# Substitutions in a minibinder against a bacterial HTH cro/C1-type domain-containing protein

The target is a bacterial HTH cro/C1-type domain-containing protein.

Target sequence: MIRCHLARLMGERKMKISDVLRETGLSRNTVTLMYKESAQKIDIEALDKLCRLFECEVADMLEFTDVQG

Starting binder sequence: SNPNVVALGNAVNSFKEQGEEFIRQGRLLGDARKTLNYVIRQVDGFTATQQAAGALSAQDEQDLADMRRMLDELDRKLTAAEARQQ

Folding the sequences together gives this model.
């Protein structure tokens, strides 16, 4: 299972989705799905832009979990 | 079968398709490299942990081996693409 930490990183920086869209140029659908943790796919371009924005590594943005309970 | 193996397999398949497209375009190779290295580490770590716990069926082990083979293939293609840009 894959978890995306975009919402947490945004909260730490007091950023809104509109700020992320403006700074990255990513589609609203892409950012919204990652924000809600509804994306179950690895999006290389989105990760590049988000990790640059938050100055973090892929491991900080995505978590592979081996336990759901 | 282990549902995390199924979910991981779906993610790896999608990732491989994306990686191959960027390699074909010559775009985002550095970022694809970093993501590929991370994904390989996660697949290897998951496999080792589940094997040690005895939590993998024979089908799960085959599925994980198939994923690793796909990632190795992508790694070879990415390496060749990176060499062409240097």
């Amino acid at each position: 299972m894959i978890r995306c930490h975009l919402a947490r990183l945004m909260g730490e920086r007091k950023m809104k989705i509109s700020d992320v869209l403006r700074e990255t140029g990513l589609s609203r659908n892409t950012v919204t799905l990652m924000y809600k943790e509804s994306a179950q796919k690895i999006d290389i371009e989105a990760l590049d832009k988000l990790c640059r924005l938050f100055e973090c590594e892929v491991a900080d943005m995505l978590e592979f979990t081996d336990v759901q309970g | 079968s282990n549902p995390n193996v199924v979910a991981l397999g779906n993610a790896v398949n999608s990732f491989k398709e994306q990686g191959e497209e960027f390699i074909r375009q010559g775009r985002l190779l550095g970022d694809a490299r970093k993501t590929l290295n991370y994904v390989i580490r996660q697949v290897d770590g998951f496999t080792a942990t589940q094997q040690a716990a005895g939590a993998l069926s024979a089908q799960d082990e085959q599925d994980l081996a198939d994923m690793r083979r796909m990632l190795d293939e992508l790694d070879r293609k990415l390496t060749a693409a990176e060499a062409r840009q240097q």

All structures and binding outcomes described here are computed predictions, not measurements.

## Round 1: Y38R

It would seem that Y38R, in binder helix 2, lowers predicted affinity. The tyrosine rests against target V58, A59 and F64 and hydrogen-bonds to the backbone of target L62, whereas the arginine variant cannot be placed reliably. This largely nonpolar patch probably suits a ring better than a flexible, charged side chain. The starting design remains the template, the best design so far and the basis for the next variant.

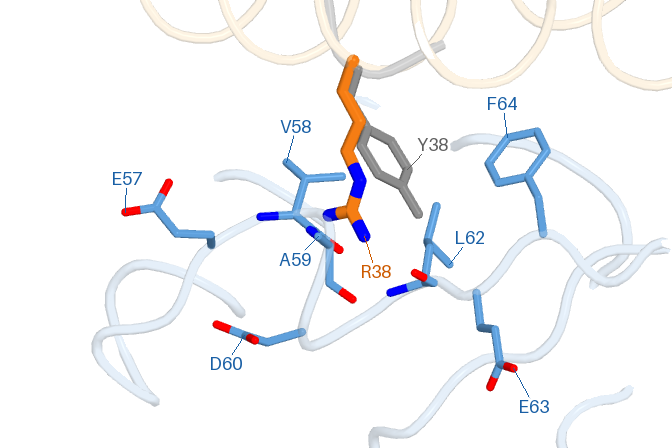
Y38R overlaid on the template's pose, with the old side chain in gray, the new one in orange and target residues, including V58, A59, L62 and F64, in blue. These views use one predicted model apiece and draw its polar contacts as dashes; the text counts only contacts that most of the models share.

## Round 2: F46S

When F46S is modeled in binder helix 2, the stability of the complex is essentially unaffected. The phenylalanine only grazes target D66, while the serine hydrogen-bonds to it. Elsewhere, binder N4 reaches target V67 and binder A11 reaches target I42, but binder A32 leaves target I44. These gains and losses may offset one another. The template keeps F46.

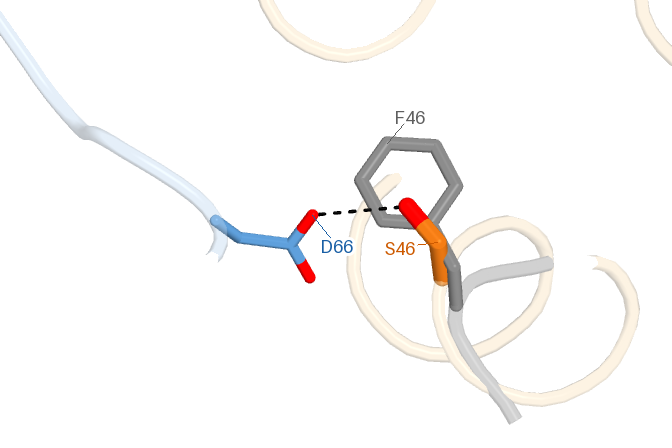
F46S beside target D66.

## Round 3: R27I

The predicted consequence of R27I, in the loop between the binder's helices, is weakened binding. The arginine forms a salt bridge with target E45, which a short, uncharged isoleucine cannot replace. Loss of that pairing is the likely cause, although the variant gives no dependable structure to confirm it. R27 is retained.

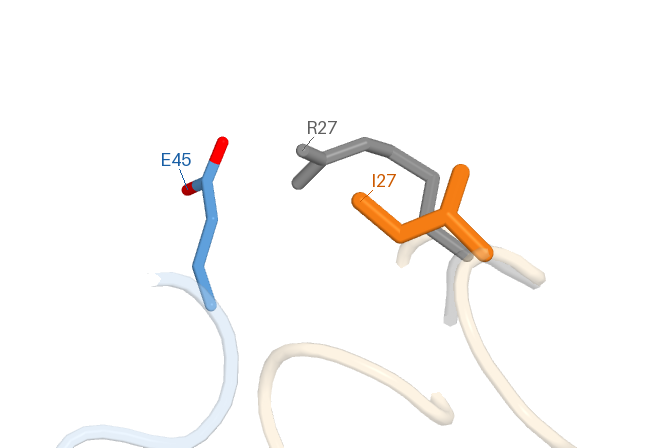
R27I overlaid on the template's pose, near target E45.

## Round 4: Y38W

Y38W appears to leave predicted affinity higher. The tryptophan gives up the tyrosine's hydrogen bond to target L62 and its contact with target F64, but keeps target V58 and A59 and lies against target strand residues I2, L62 and E63. Binder N4 gains contacts with target M1 and F64, and binder A11 with target I42, while binder A32 loses target I44.

Taken with Y38R, this suggests that broad aromatic coverage matters more here than the hydrogen bond. The Y38W variant becomes the template.

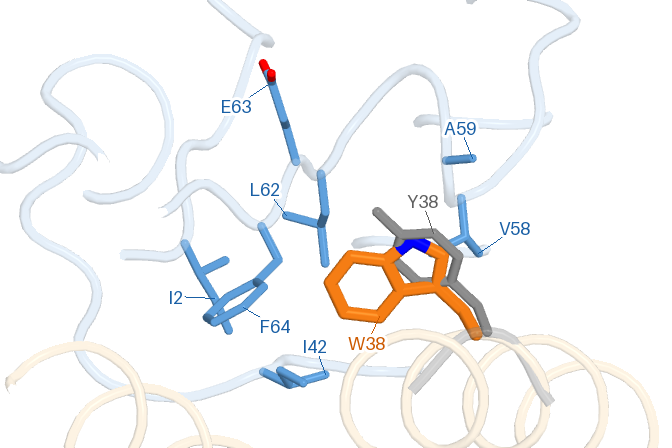
Y38W among target I2, V58, A59, L62, E63 and F64.

## Round 5: F15R

Modeling F15R, in binder helix 1, strongly destabilizes the complex. The phenylalanine covers target I42 and I44, and with arginine no convincing binding arrangement emerges. Placing a charge against these isoleucines would probably cost it hydration without supplying a partner. The substitution is dropped.

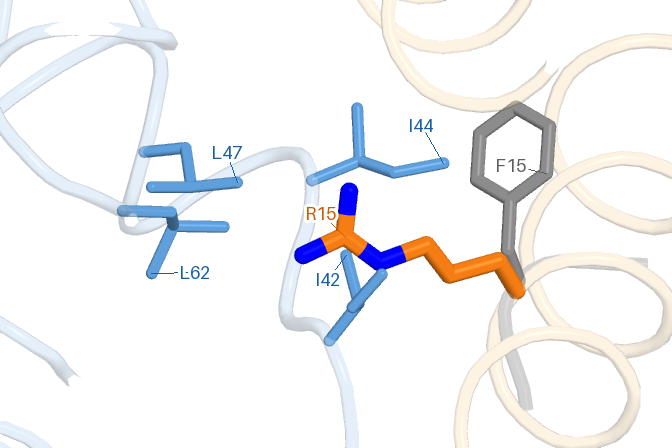
F15R overlaid on the template's pose, with target I42, I44, L47 and L62.

## Round 6: Q18V

The computed consequence of Q18V, in binder helix 1, is greatly weakened binding. The glutamine hydrogen-bonds to the backbone of target I42 and I44 and lies against target D43 and I44. The valine variant's placement is uncertain. Valine has neither the reach nor the amide needed to satisfy that backbone, which plausibly explains the loss. Q18 stays.

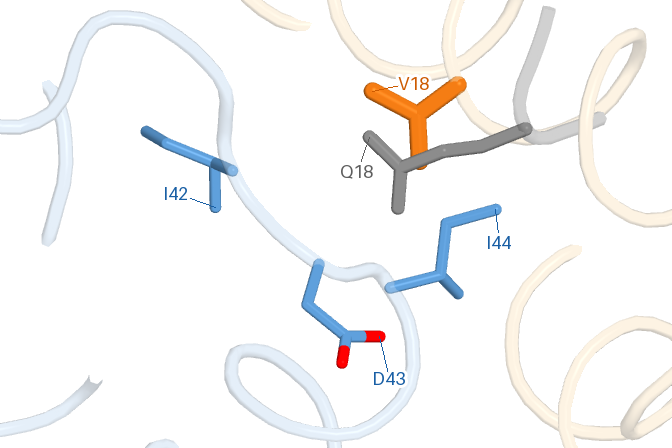
Q18V with target I42, D43 and I44.

## Round 7: Q42R

It would seem that Q42R, in binder helix 2, reduces expected affinity. The glutamine leans on target F64, while the arginine variant yields no trustworthy complex. A longer, charged side chain may be harder to accommodate beside this ring. The template is unchanged.

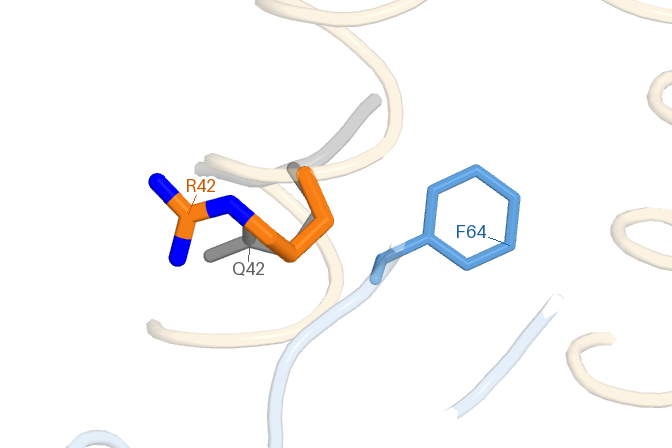
Q42R beside target F64.

## Round 8: Q42F

When Q42F is modeled, the complex is severely destabilized. A ring might seem a natural replacement for glutamine against target F64, yet the variant has no well-defined binding mode. Both arginine and phenylalanine are larger than glutamine, so limited room is a reasonable inference. The template keeps Q42.

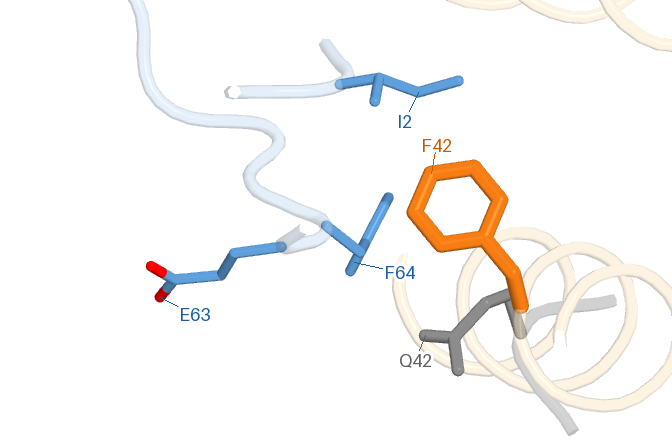
Q42F with target I2, E63 and F64.

## Round 9: A11S

The predicted consequence of A11S, in binder helix 1, is roughly preserved binding. Serine keeps the alanine's contact with target I42 and adds a hydrogen bond to the backbone of target Q40. Binder N4 trades target F64 for a hydrogen bond to the backbone of target D66, and binder S14 loses target K41. The new bonds may merely repay the cost of removing water from polar groups. A11S is not carried forward.

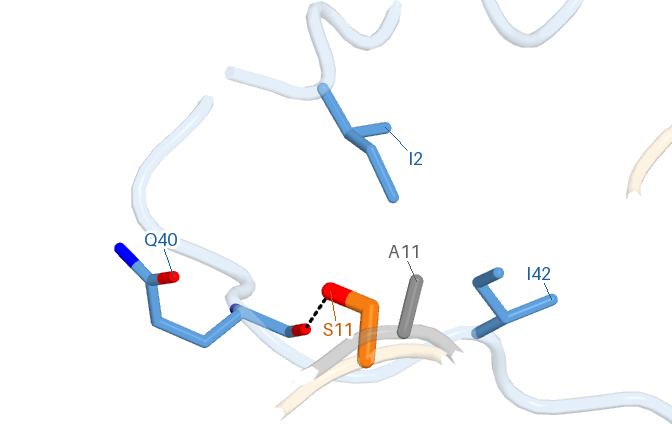
A11S with target I2, Q40 and I42.

## Round 10: T49R

T49R, in binder helix 2, seems to raise computed affinity. The threonine makes no lasting contact with the target, whereas arginine reaches target loop residue D66 and forms a salt bridge. Binder F46 also settles against that aspartate. Length and complementary charge probably combine to extend the interface. This variant becomes the template.

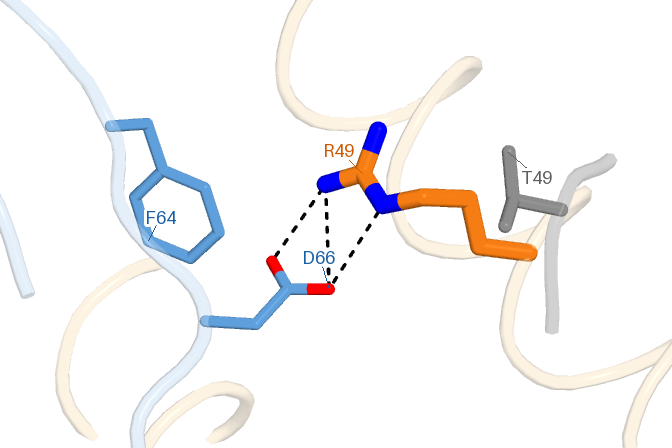
T49R with target F64 and D66.

## Round 11: F15H and L28E

When F15H and L28E are modeled together, the complex is greatly destabilized. In the template, binder F15 covers target I42 and I44, and binder loop residue L28 touches target E45. The variant cannot be positioned with any certainty. Histidine may be too polar for the isoleucines, and glutamate may repel target E45, but the effects cannot be separated. Neither substitution is kept.

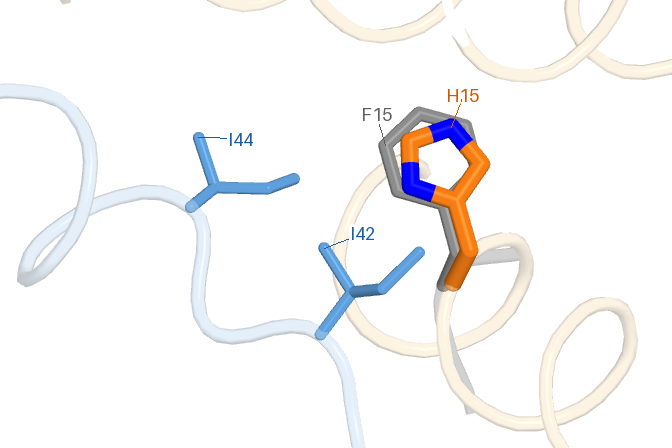
F15H overlaid on the template's pose, with target I42 and I44.

## Round 12: A7V and R49N

The expected consequence of A7V with R49N is weakened binding. In binder helix 1, valine engages target M1 and I2, where alanine only brushes M1. Asparagine, however, gives up the arginine's salt bridge to target D66. Binder N4 also loses target V67 and binder F15 loses target I42, while binder P3 gains target Q68. The missing salt bridge may outweigh the added packing, though neither substitution is tested alone. The template stands.

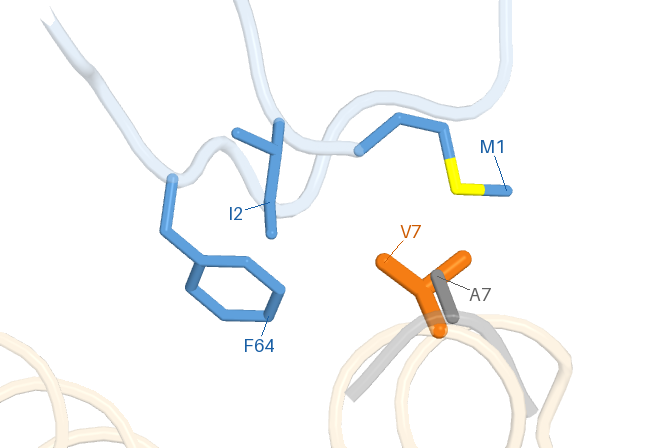
A7V with target M1, I2 and F64.

## Round 13: L8N and R49D

It would seem that L8N with R49D leaves predicted affinity far lower. In binder helix 1, asparagine retains the leucine's contact with target F64 and hydrogen-bonds to the backbone of target M1. The aspartate loses the salt bridge and finds no stable partner, and binder N4 parts from target F64 and V67. A polar group against target F64 and a negative charge near target D66 could both contribute. The pair is discarded.

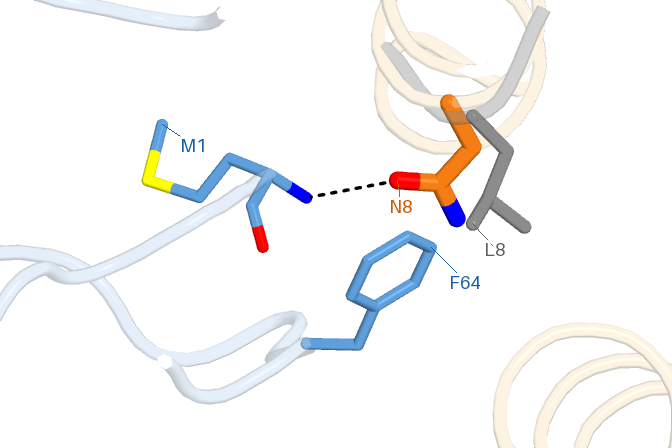
L8N with target M1 and F64.

## Round 14: F46Y

When F46Y is modeled, the complex is strongly stabilized. Tyrosine lies against target F64 and D66 just as phenylalanine does, so the local contacts do not explain the gain.

The differences appear elsewhere. Binder S14 hydrogen-bonds to the backbone of target I42, binder E17 forms a salt bridge with target K41, and binder T35 meets target I44. Meanwhile, binder N4 loses its bond to target M1, and binder F15 leaves target I42. The added hydroxyl may favor a subtly different seating of the whole binder. This variant becomes the template.

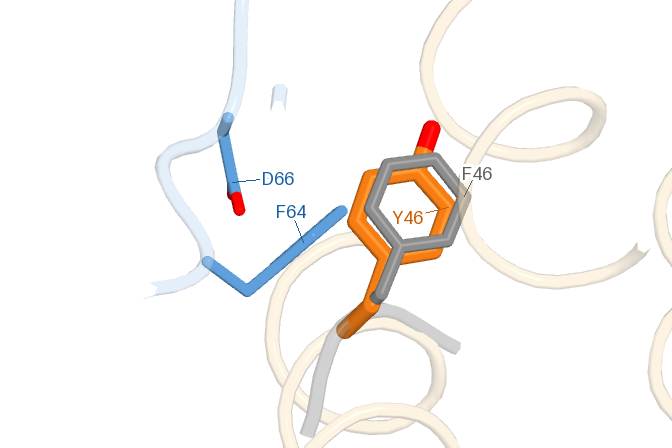
F46Y with target F64 and D66.

## Round 15: L28H

The computed consequence of L28H is largely preserved binding. The leucine touches target E45, while histidine makes no persistent target contact. That loop contact therefore appears dispensable. The template keeps L28.

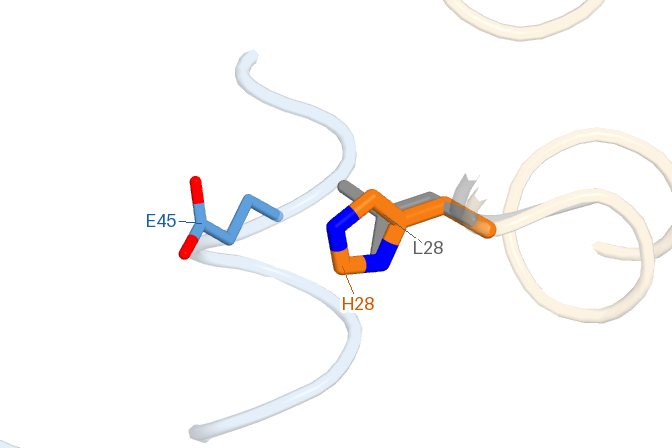
L28H near target E45.

## Round 16: L28V

L28V appears to lower predicted affinity. Valine loses the leucine's contact with target E45, but so does the tolerated histidine, so this does not account for the result. One possibility is that a β-branched side chain fits the binder's loop conformation poorly. L28 is again retained.

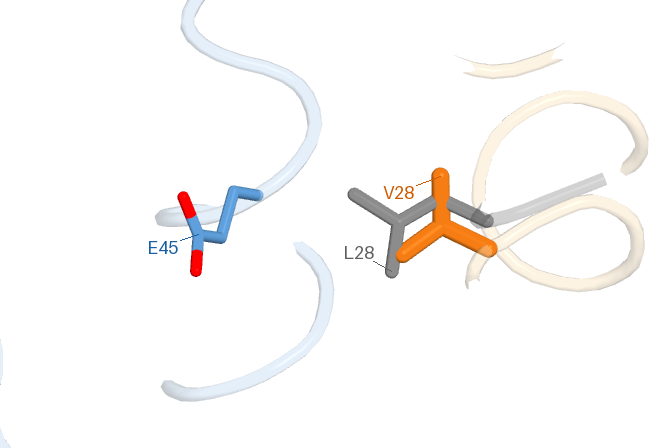
L28V near target E45.

## Round 17: Y46E

Modeling Y46E sharply destabilizes the complex. Where tyrosine rests on target F64 and D66, glutamate only skims F64. The contacts that binder S14, E17 and T35 gain in round 14 disappear, and binder F15 returns to target I42. This reversal supports a link between the tyrosine and the binder's seating. Since serine is tolerated here in an earlier template, repulsion from target D66 may matter as well as loss of the ring. Y46 stays.

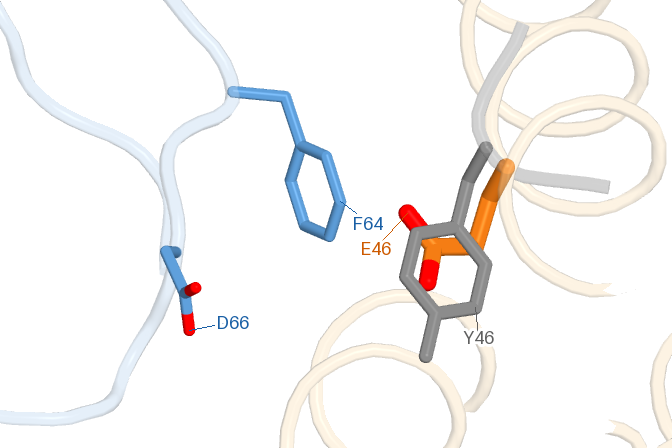
Y46E with target F64 and D66.

## Round 18: S14I

The predicted consequence of S14I, in binder helix 1, is much weaker binding. Isoleucine still touches target K41 but cannot make the serine's hydrogen bond to the backbone of target I42. The salt bridge from binder E17 to target K41 is also lost. A small polar residue probably fits against this target loop better than a bulky hydrophobic one. The substitution is rejected.

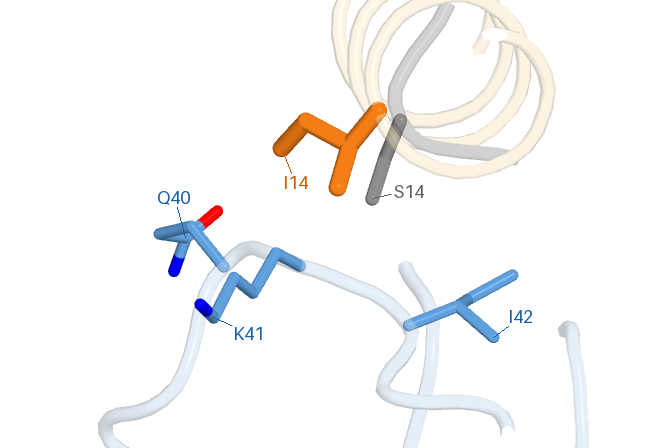
S14I with target Q40, K41 and I42.

## Round 19: F15L and D31A

It would seem that F15L with D31A leaves predicted affinity higher. Leucine preserves the phenylalanine's nonpolar contact with target I44. In binder helix 2, alanine still touches target D48 but removes the aspartate's like charge beside it, at the cost of a salt bridge with target R52. Binder W38 gains target F64, while binder E17 loses its pairing with target K41. Relief of repulsion and a better fit at binder position 15 are both plausible, and neither is isolated. Both substitutions are kept.

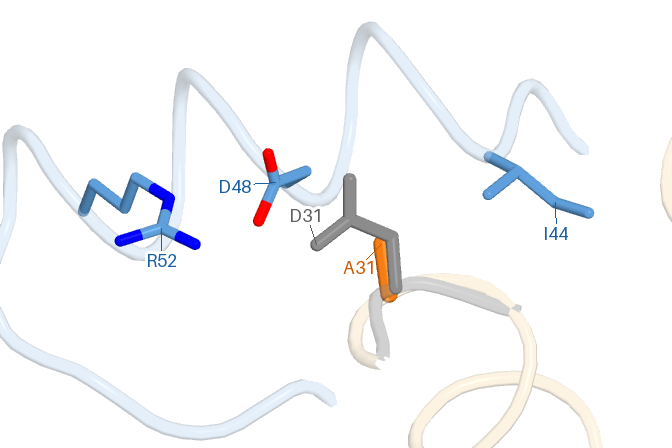
D31A with target I44, D48 and R52.

## The best design

The round 19 variant is the best of the series, with predicted binding far stronger than that of the starting design. It carries F15L, D31A, Y38W, F46Y and T49R.

Final binder sequence: SNPNVVALGNAVNSLKEQGEEFIRQGRLLGAARKTLNWVIRQVDGYTARQQAAGALSAQDEQDLADMRRMLDELDRKLTAAEARQQ

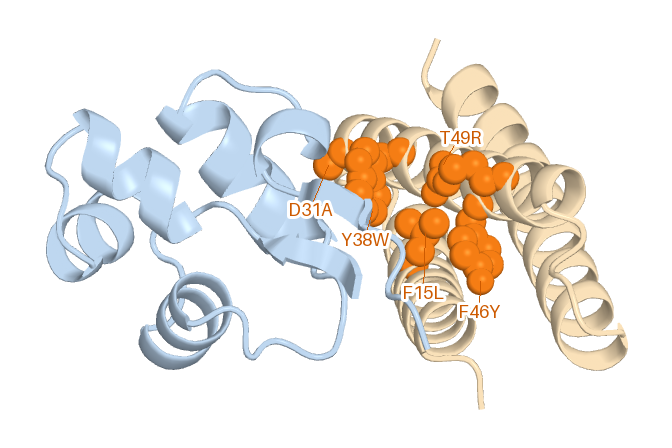
The whole final complex, with the target in pale blue, the binder in pale orange and side chains that differ from the start as orange spheres.

## What the target wants from a binder

Around target I42 and I44, the predictions favor nonpolar cover combined with hydrogen bonds to the backbone. Binder A11, L15, F22 and T35 provide the cover, and the amide of binder Q18 supplies the bonds. Serine is preferred over isoleucine at binder position 14, although it is not among the final design's contacts.

Along the target strand bearing F64, the predictions favor large aromatics at specific binder positions: tryptophan at 38 and tyrosine at 46, supported by L8 and the moderately sized Q42. Binder N4 extends this surface to the backbone of target V67. The acidic target residues E45 and D66 are best matched by arginines at binder positions 27 and 49. A small neutral residue at binder position 31 may suit target D48, though that evidence comes from a paired substitution.

On the binder, the predictions disfavor arginine at the hydrophobic positions 15 and 38, extra bulk at 42, valine at 18 or 28, and loss of the arginine at 27. They also argue against acidic side chains facing target D66, at binder position 46 and probably at 49.